# Nanobody design against Planosporangium acetone carboxylase

Target, acetone carboxylase from Planosporangium (possibly a single domain): MLIKTTSCDVGVRIDLSCDSCDLLFLPRPSTPQVLSAVWKAAAARGWKATEPGPRGRHYCPACADLLAGGRVAEVVEPEAYPRKSA

Starting nanobody (both chains numbered sequentially): QVQLQESGGGLVQAGGSLRLSCAASGTIRRILAWGWYRQAPGKERELVAGIFYNGREIYADSVKGRFTISRDNAKNTVYLQMNSLKPEDTAVYYCAVTELLSRRSFGYSWYWGQGTQVTVSS

This is the structural model for those sequences.
């Protein structure tokens, strides 16, 4: 789950969690708080998504690995970069 | 640090049922997912069913509607109920888990059981 939240106090917050185990992705403080930057950092650490952008499902490396280990209907996409045009 | 013990395999006639169990023991931190895999002679190991930390279940297309994965978190045990068994289900069935090692790097490890034989006669 990749969610953008806008707050008057803090501004923009980007949250990423695993849709299978609820594990939170914790970006480095230097990571810009934009969807593409947070996802790029997560993908570099092995997070996977079913489609680009916030609409798809997102998986931590362990859950993605299990999903890829069989021929299941909900196949984890190897390409995990968000795209503005699909 | 995690040991897995499968049980419940055996010989059954086609159309029959079996229930596999897998108990985890040892030092257990955080299990992210449980999986049942199977391997028939001369074939690659395949995922049969999985259950994730948040309770989401997945199944191979070949077993959907016949097999049900479940877990008992208090016992650190996962089950595979296998109904309407076919000769094609004959394999060694393996329990596996993924355990989180690091929240910072998202490192994880697989642990595997030794397997239990399931044989379905026609």

All structures and changes in binding here came from computation, with nothing measured.

## CDR2 and the CDR3 contacts with target Leu23

The first candidate changed binder Ile58 to Tyr, replacing a CDR2 side chain that rested on target Leu67 and Val72. Predicted affinity was essentially unchanged. In a shifted pose, the tyrosine kept Leu67 but left Val72, while binder Tyr37 gained a hydrogen bond to the backbone of target Leu66. Gains and losses may have cancelled, and the starting design remained the baseline.

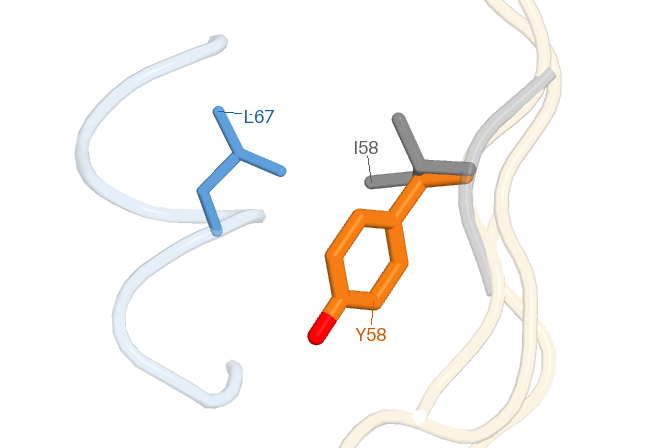
Ile58 to Tyr beside target Leu67, with the old binder laid onto the new pose; close-ups show old side chains in gray, new ones in orange and target residues in blue. The close-ups each come from a single predicted structure, whose polar contacts are dashed; some don't hold up in repeat predictions, and the text doesn't count them.

In CDR3, binder Leu100, which lay against target Leu23, was mutated to Phe. This was computed to be unfavorable. No reliable pose emerged, so a poor fit of the larger ring is only a guess.

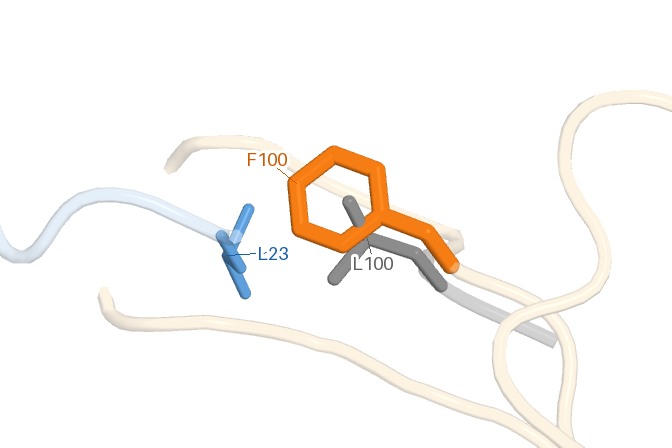
Leu100 to Phe near target Leu23, laid onto the earlier design's pose.

Binder Phe52 to Ile altered a CDR2 residue that touched target Ser20, Cys63, Leu66 and Leu67, spanning a loop and a helix. The result was a large predicted loss, and the complex could not be modelled with confidence. Isoleucine is also hydrophobic, but it probably lacked the reach and flat face to cover both surfaces.

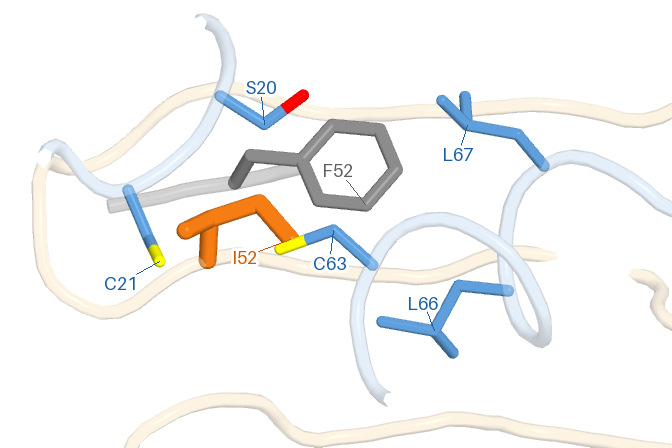
Phe52 to Ile among target Ser20, Cys21, Cys63, Leu66 and Leu67.

Next door, binder Tyr53, packed against target Cys21, was changed to Arg. The candidate outperformed the baseline in silico and replaced it. Arginine kept the Cys21 contact as the pose moved; binder Tyr37 reached target Gly69, and binder Arg30 lost its hydrogen bond to the Cys21 backbone. A positive charge may suit a target loop containing Asp19 and Asp22, although no salt bridge appeared to support that idea.

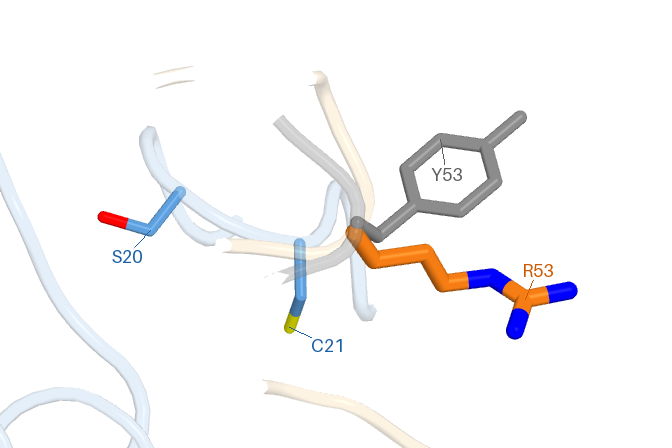
Tyr53 to Arg beside target Ser20 and Cys21.

Binder Phe106 to Gln put a polar group where a CDR3 ring had contacted target Leu23, Phe25, Arg45, Trp47 and Pro61. The mutation was predicted to be harmless but no improvement, and was not kept. With the binder repositioned, glutamine lay on target Leu23 and Leu26 and hydrogen-bonded to the Leu24 backbone. That bond, plus one from binder Tyr37 to the target Leu66 backbone, may have offset the lost aromatic packing.

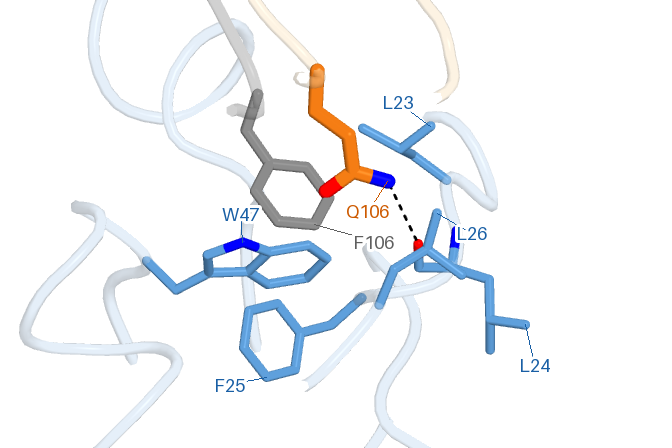
Phe106 to Gln near target Leu23, Leu24, Phe25, Leu26 and Trp47, with the old binder laid onto the new pose.

## Around the target's Pro61–Leu67 helix

One candidate combined binder Ala33 to Gly, Arg56 to Thr and Ser105 to Tyr. Ala33 had only grazed target Leu66, Arg56 had packed and hydrogen-bonded with target Tyr59, and Ser105 had no consistent partner. Predicted affinity fell. Gly33 still brushed Leu66, Thr56 merely skimmed target Asp19 and Ser20, and Tyr105 scarcely reached target Pro78. Losing the Tyr59 interaction was a plausible cause, but the mutations could not be separated.

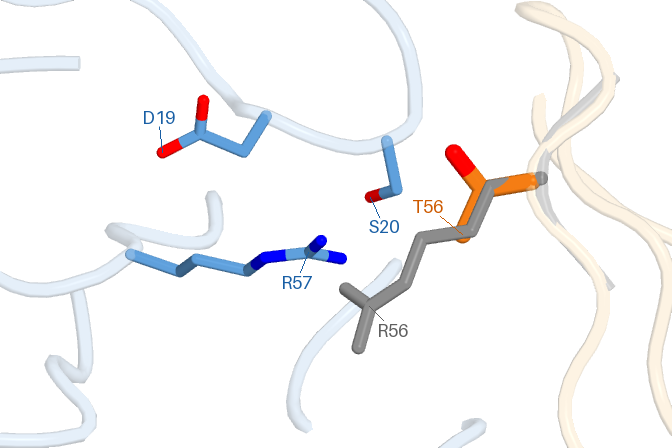
Arg56 to Thr near target Asp19, Ser20 and Arg57, with the old binder laid onto the new pose.

Binder Trp110 in CDR3, which hydrogen-bonded to target Asp65 and covered both Asp65 and Leu66, became Lys. The candidate underperformed in silico. Lysine formed a salt bridge with Asp65, but the Leu66 packing was gone, and in the altered pose binder Tyr108 lost its own hydrogen bond to Asp65. In this setting, the charge pair apparently did not repay those losses.

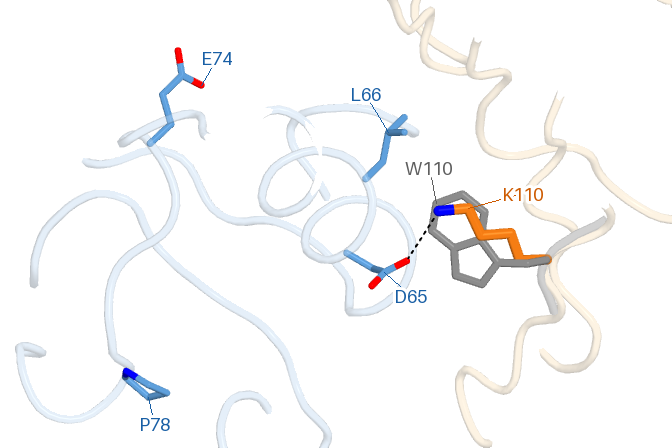
Trp110 to Lys with target Asp65, Leu66, Glu74 and Pro78.

Binder Phe52 to Trp, Leu101 to Lys and Phe106 to Pro were tried together. Phe52 had bridged target Ser20 and the helix, Leu101 had touched target Ala80, and Phe106 had occupied the patch around target Leu23 and Trp47. The set was predicted to be very harmful and gave no dependable pose. Crowding by tryptophan, the new charge or a backbone constrained by proline could each have contributed.

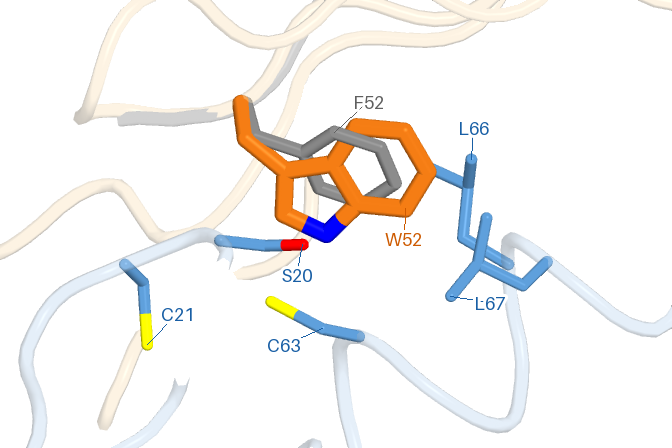
Phe52 to Trp among target Ser20, Cys21, Cys63, Leu66 and Leu67, laid onto the earlier design's pose.

Binder Ala33 to Trp enlarged a CDR1 residue that had made only glancing contact with target Leu66. Predicted affinity fell sharply, and the binder's placement became uncertain. The space beside the helix was probably too narrow for an indole ring.

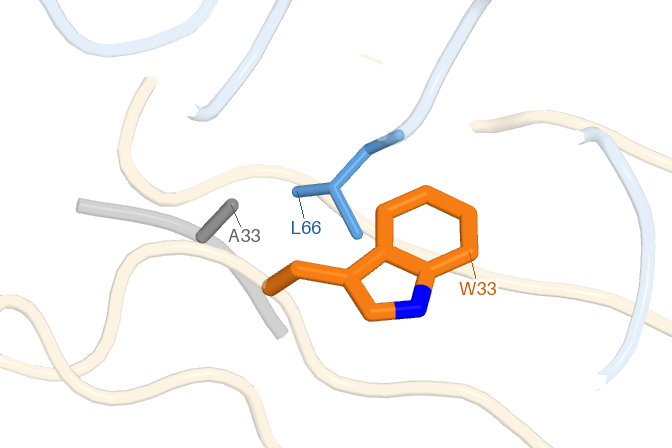
Ala33 to Trp beside target Leu66.

Another candidate joined binder Phe52 to Ala, Asn54 to Thr and Tyr108 to Arg. Beyond Phe52's contacts with loop and helix, this involved Asn54's hydrogen bonds to the backbone of target Asp19 and Ser20, and Tyr108's hold on target Pro61, Ala62 and Asp65. It brought a predicted loss. With several well-connected residues replaced and no trustworthy pose, no single cause could be assigned.

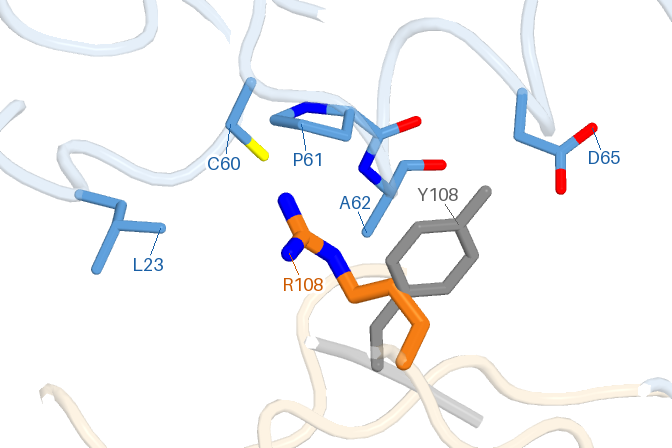
Tyr108 to Arg near target Leu23, Cys60, Pro61, Ala62 and Asp65, laid onto the earlier design's pose.

## The target's Asp19–Leu26 loop and its neighbors

Binder Arg53 to Gly removed the side chain lying on target Cys21. This was predicted to be harmful. Glycine hardly met target Ser20 or Cys21, the pose moved, and binder Ile58 came away from target Leu66. Since both tyrosine and arginine had packed here, the position seemed to need enough side chain to reach Cys21.

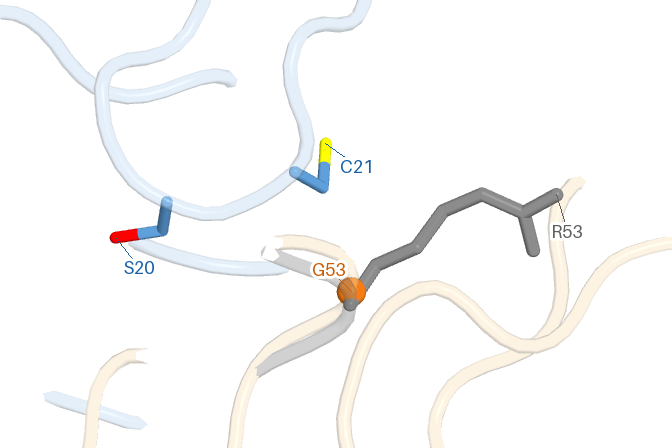
Arg53 to Gly beside target Ser20 and Cys21.

Binder Leu100 to Phe, at the contact with target Leu23, was then tried on the Arg53 baseline. Predicted affinity dropped. The new ring did touch Leu23, but the binder shifted and its Phe106 lost target Leu23 and Phe25. The extra bulk likely displaced a neighbor that shared the same surface.

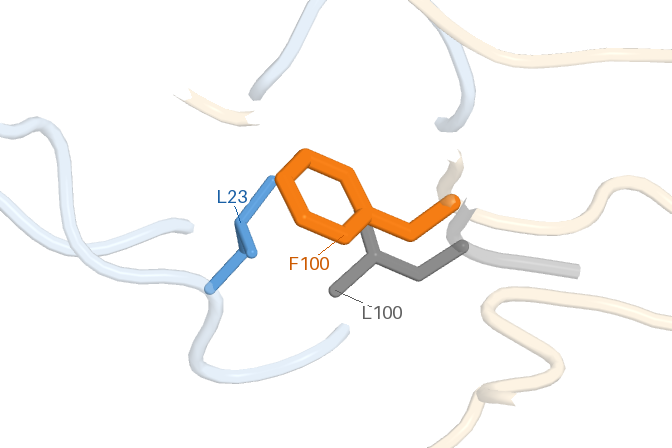
Leu100 to Phe against target Leu23.

Binder Phe52 to His placed a smaller, more polar ring at the contact with target Ser20, Cys63, Leu66 and Leu67. It was computed to be strongly unfavorable, with no convincing pose. Aromatic character alone seemed insufficient, perhaps because the leucines called for a broader nonpolar face.

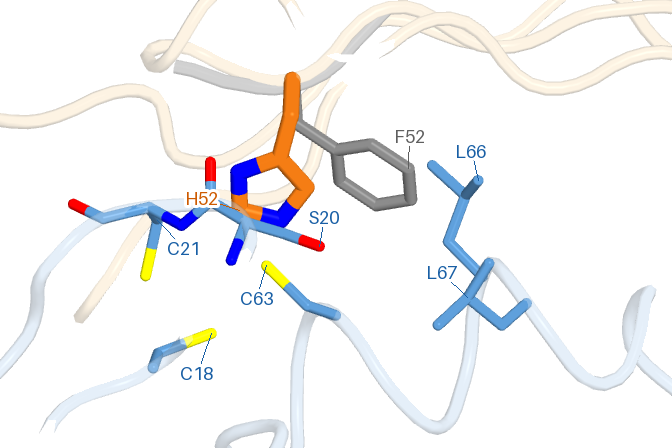
Phe52 to His among target Cys18, Ser20, Cys21, Cys63, Leu66 and Leu67, laid onto the earlier design's pose.

Binder Phe52 to Leu, Ile58 to Leu and Phe106 to Leu came as one candidate. Phe52 and Ile58 had shared target Leu66 and Leu67, while Phe106 had packed around target Leu23 and Trp47. It underperformed by a wide margin in silico, and no pose was well supported. All the replacements were hydrophobic, suggesting that shape mattered too. Position 52 was a suspect, though it was not isolated here.

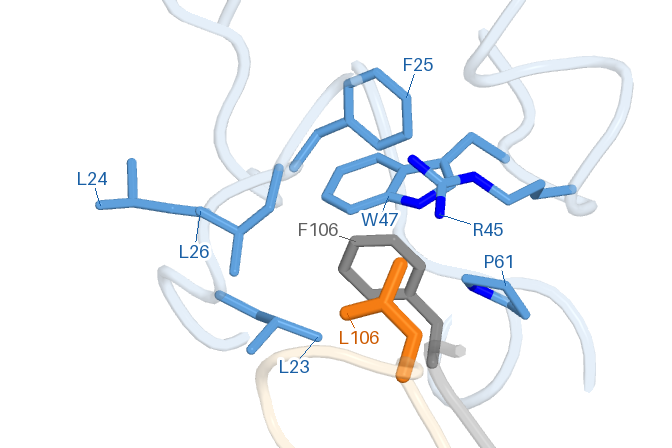
Phe106 to Leu near target Leu23, Leu24, Phe25, Leu26, Arg45, Trp47 and Pro61, laid onto the earlier design's pose.

Binder Ile58 to Tyr, Phe106 to Gln and Trp110 to Lys were then combined. The old residues had touched, respectively, target Leu66 and Leu67, the Leu23 and Trp47 patch, and Asp65 and Leu66. Predicted affinity rose, and all three mutations entered the baseline.

In the new pose, Tyr58 sat on target Leu67, Gln106 packed on target Leu23 and Leu26 and bonded to the Leu24 backbone, and Lys110 paired with target Asp65. Binder Tyr37, Asn54 and Thr98 gained contacts with target Leu66, Cys21 and Ala62, respectively. None of the mutations had helped alone, so the benefit probably depended on their shared arrangement. Unlike in the lone Lys110 candidate, binder Tyr108 kept its hydrogen bond to Asp65.

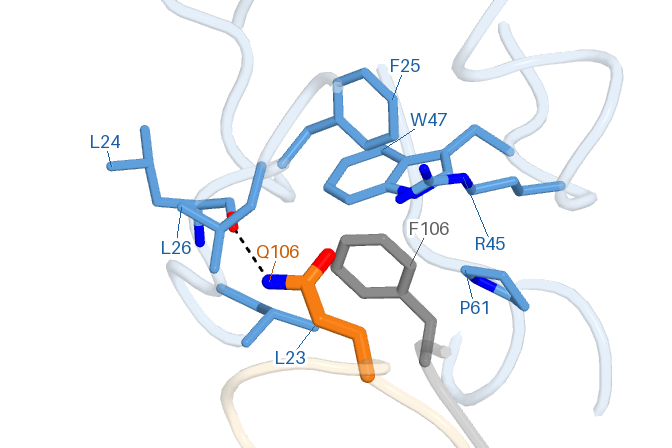
Phe106 to Gln with target Leu23, Leu24, Phe25, Leu26, Arg45, Trp47 and Pro61.

## The helix face at target Ala62 and Leu66

Binder Phe52 to Gln, Tyr58 to Asn and Tyr108 to Leu together replaced rings along the target helix. Phe52 had linked it to target Ser20, Tyr58 had covered Leu67, and Tyr108 had engaged Pro61, Ala62 and Asp65. A large predicted loss followed, leaving the pose unresolved. Small amides probably suited the target's leucines poorly, and leucine could not hydrogen-bond to Asp65, but each mutation's share was unknown.

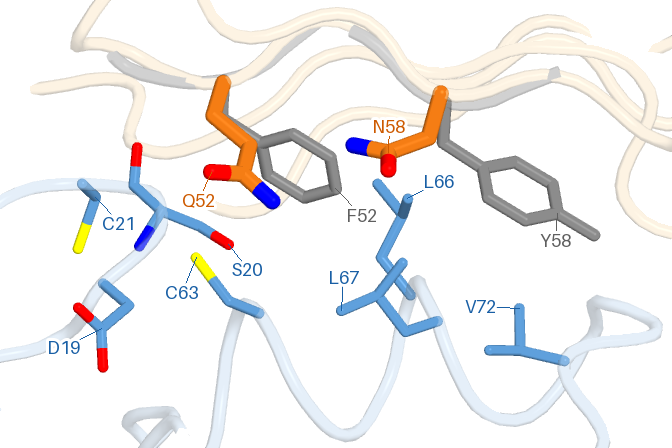
Phe52 to Gln and Tyr58 to Asn near target Asp19, Ser20, Cys21, Cys63, Leu66, Leu67 and Val72, laid onto the earlier design's pose.

Binder Tyr108 to Gln was tested alone, changing the residue that packed on target Pro61, Ala62 and Asp65 and hydrogen-bonded to Asp65. Predicted affinity fell steeply. Glutamine retained Pro61 and Ala62 and bonded to the Ala62 backbone, but lost Asp65. Binder Tyr37 also lost its bond to target Leu66, and binder Gln106 left target Leu23. Tyrosine's rigid ring and hydroxyl therefore seemed to support the surrounding interface as well.

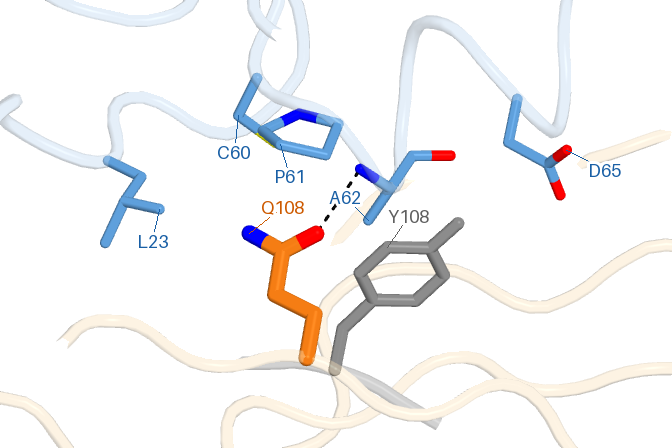
Tyr108 to Gln near target Leu23, Cys60, Pro61, Ala62 and Asp65.

Binder Ala33, now lightly touching target Cys63 and Leu66, was mutated to Phe. The change was computed to be unfavorable. The ring packed on Leu66, but binder Phe52 and Tyr37 lost interactions with that residue, and binder Thr98 lost target Ala62. As suspected for tryptophan, added bulk appeared to obstruct the neighbors.

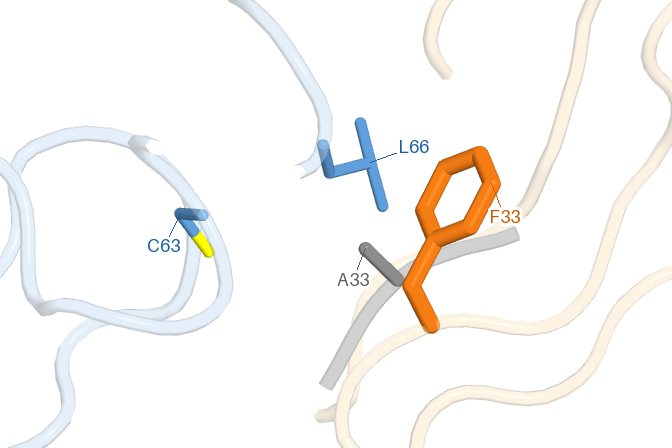
Ala33 to Phe beside target Cys63 and Leu66.

Binder Ala33 to Gly removed the methyl group at that same light contact with target Cys63 and Leu66. This gave a predicted gain and became the baseline. Glycine still only brushed Leu66, but binder Leu32 gained packing on target Ala62 and binder Lys110 on target Asp65, while binder Leu47 left Leu66. Extra room or flexibility may have let the helix settle closer. The earlier loss with Gly33 could thus have come from its companion mutations or the different baseline.

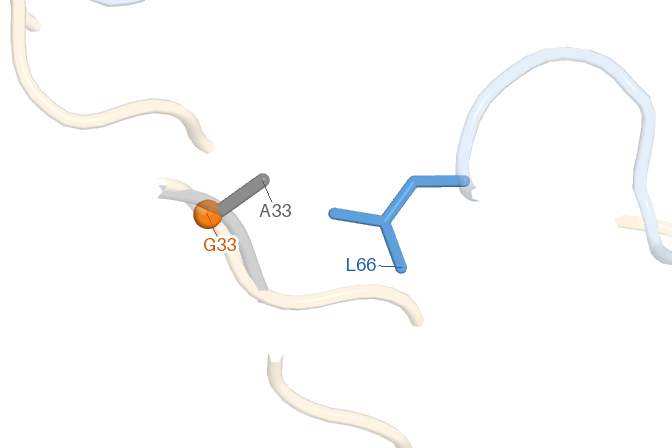
Ala33 to Gly beside target Leu66, with the old binder laid onto the new pose.

## The interface as a whole

The best design carried Ala33 to Gly, Tyr53 to Arg, Ile58 to Tyr, Phe106 to Gln and Trp110 to Lys. It far outperformed the starting nanobody in silico, with a confidently modelled interface.

Its sequence: QVQLQESGGGLVQAGGSLRLSCAASGTIRRILGWGWYRQAPGKERELVAGIFRNGREYYADSVKGRFTISRDNAKNTVYLQMNSLKPEDTAVYYCAVTELLSRRSQGYSKYWGQGTQVTVSS

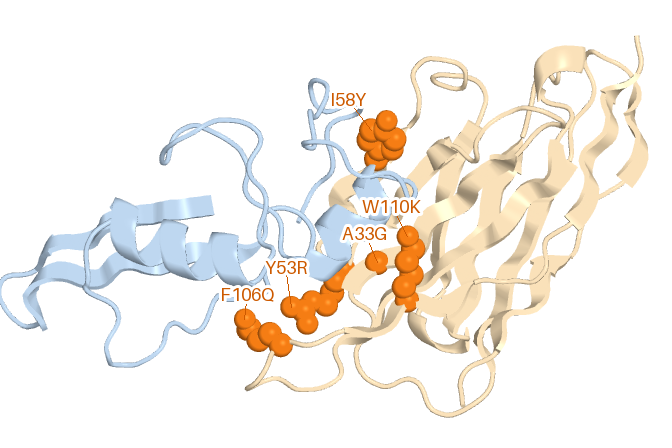
The final complex, with the target in pale blue, the binder in pale orange and side chains that differ from the start as orange spheres.

The predictions favored a binder that gripped both the target's Pro61–Leu67 helix and its Asp19–Leu26 loop. Binder Phe52 joined the two, and every candidate that replaced it did worse, making phenylalanine the preferred choice. Binder Tyr108 supplied a ring for target Pro61 and Ala62 and a hydroxyl for Asp65, a role glutamine could not fill.

Along the loop, the models favored a long side chain at binder position 53, with arginine the best of those tried, and leucine at 100 against target Leu23. Binder Asn54 hydrogen-bonded to the backbone of target Asp19 and Ser20, though it was never tested alone. Binder Tyr58 on target Leu67, Gln106 at the Leu24 backbone and Lys110 opposite Asp65 were predicted to be helpful as a set, and binder position 33 did best as glycine.

The predictions argued against large rings at binder position 33, phenylalanine at 100, glycine at 53 and Lys110 introduced alone. On this target, a new contact was of little predicted value when it cost neighboring residues their own.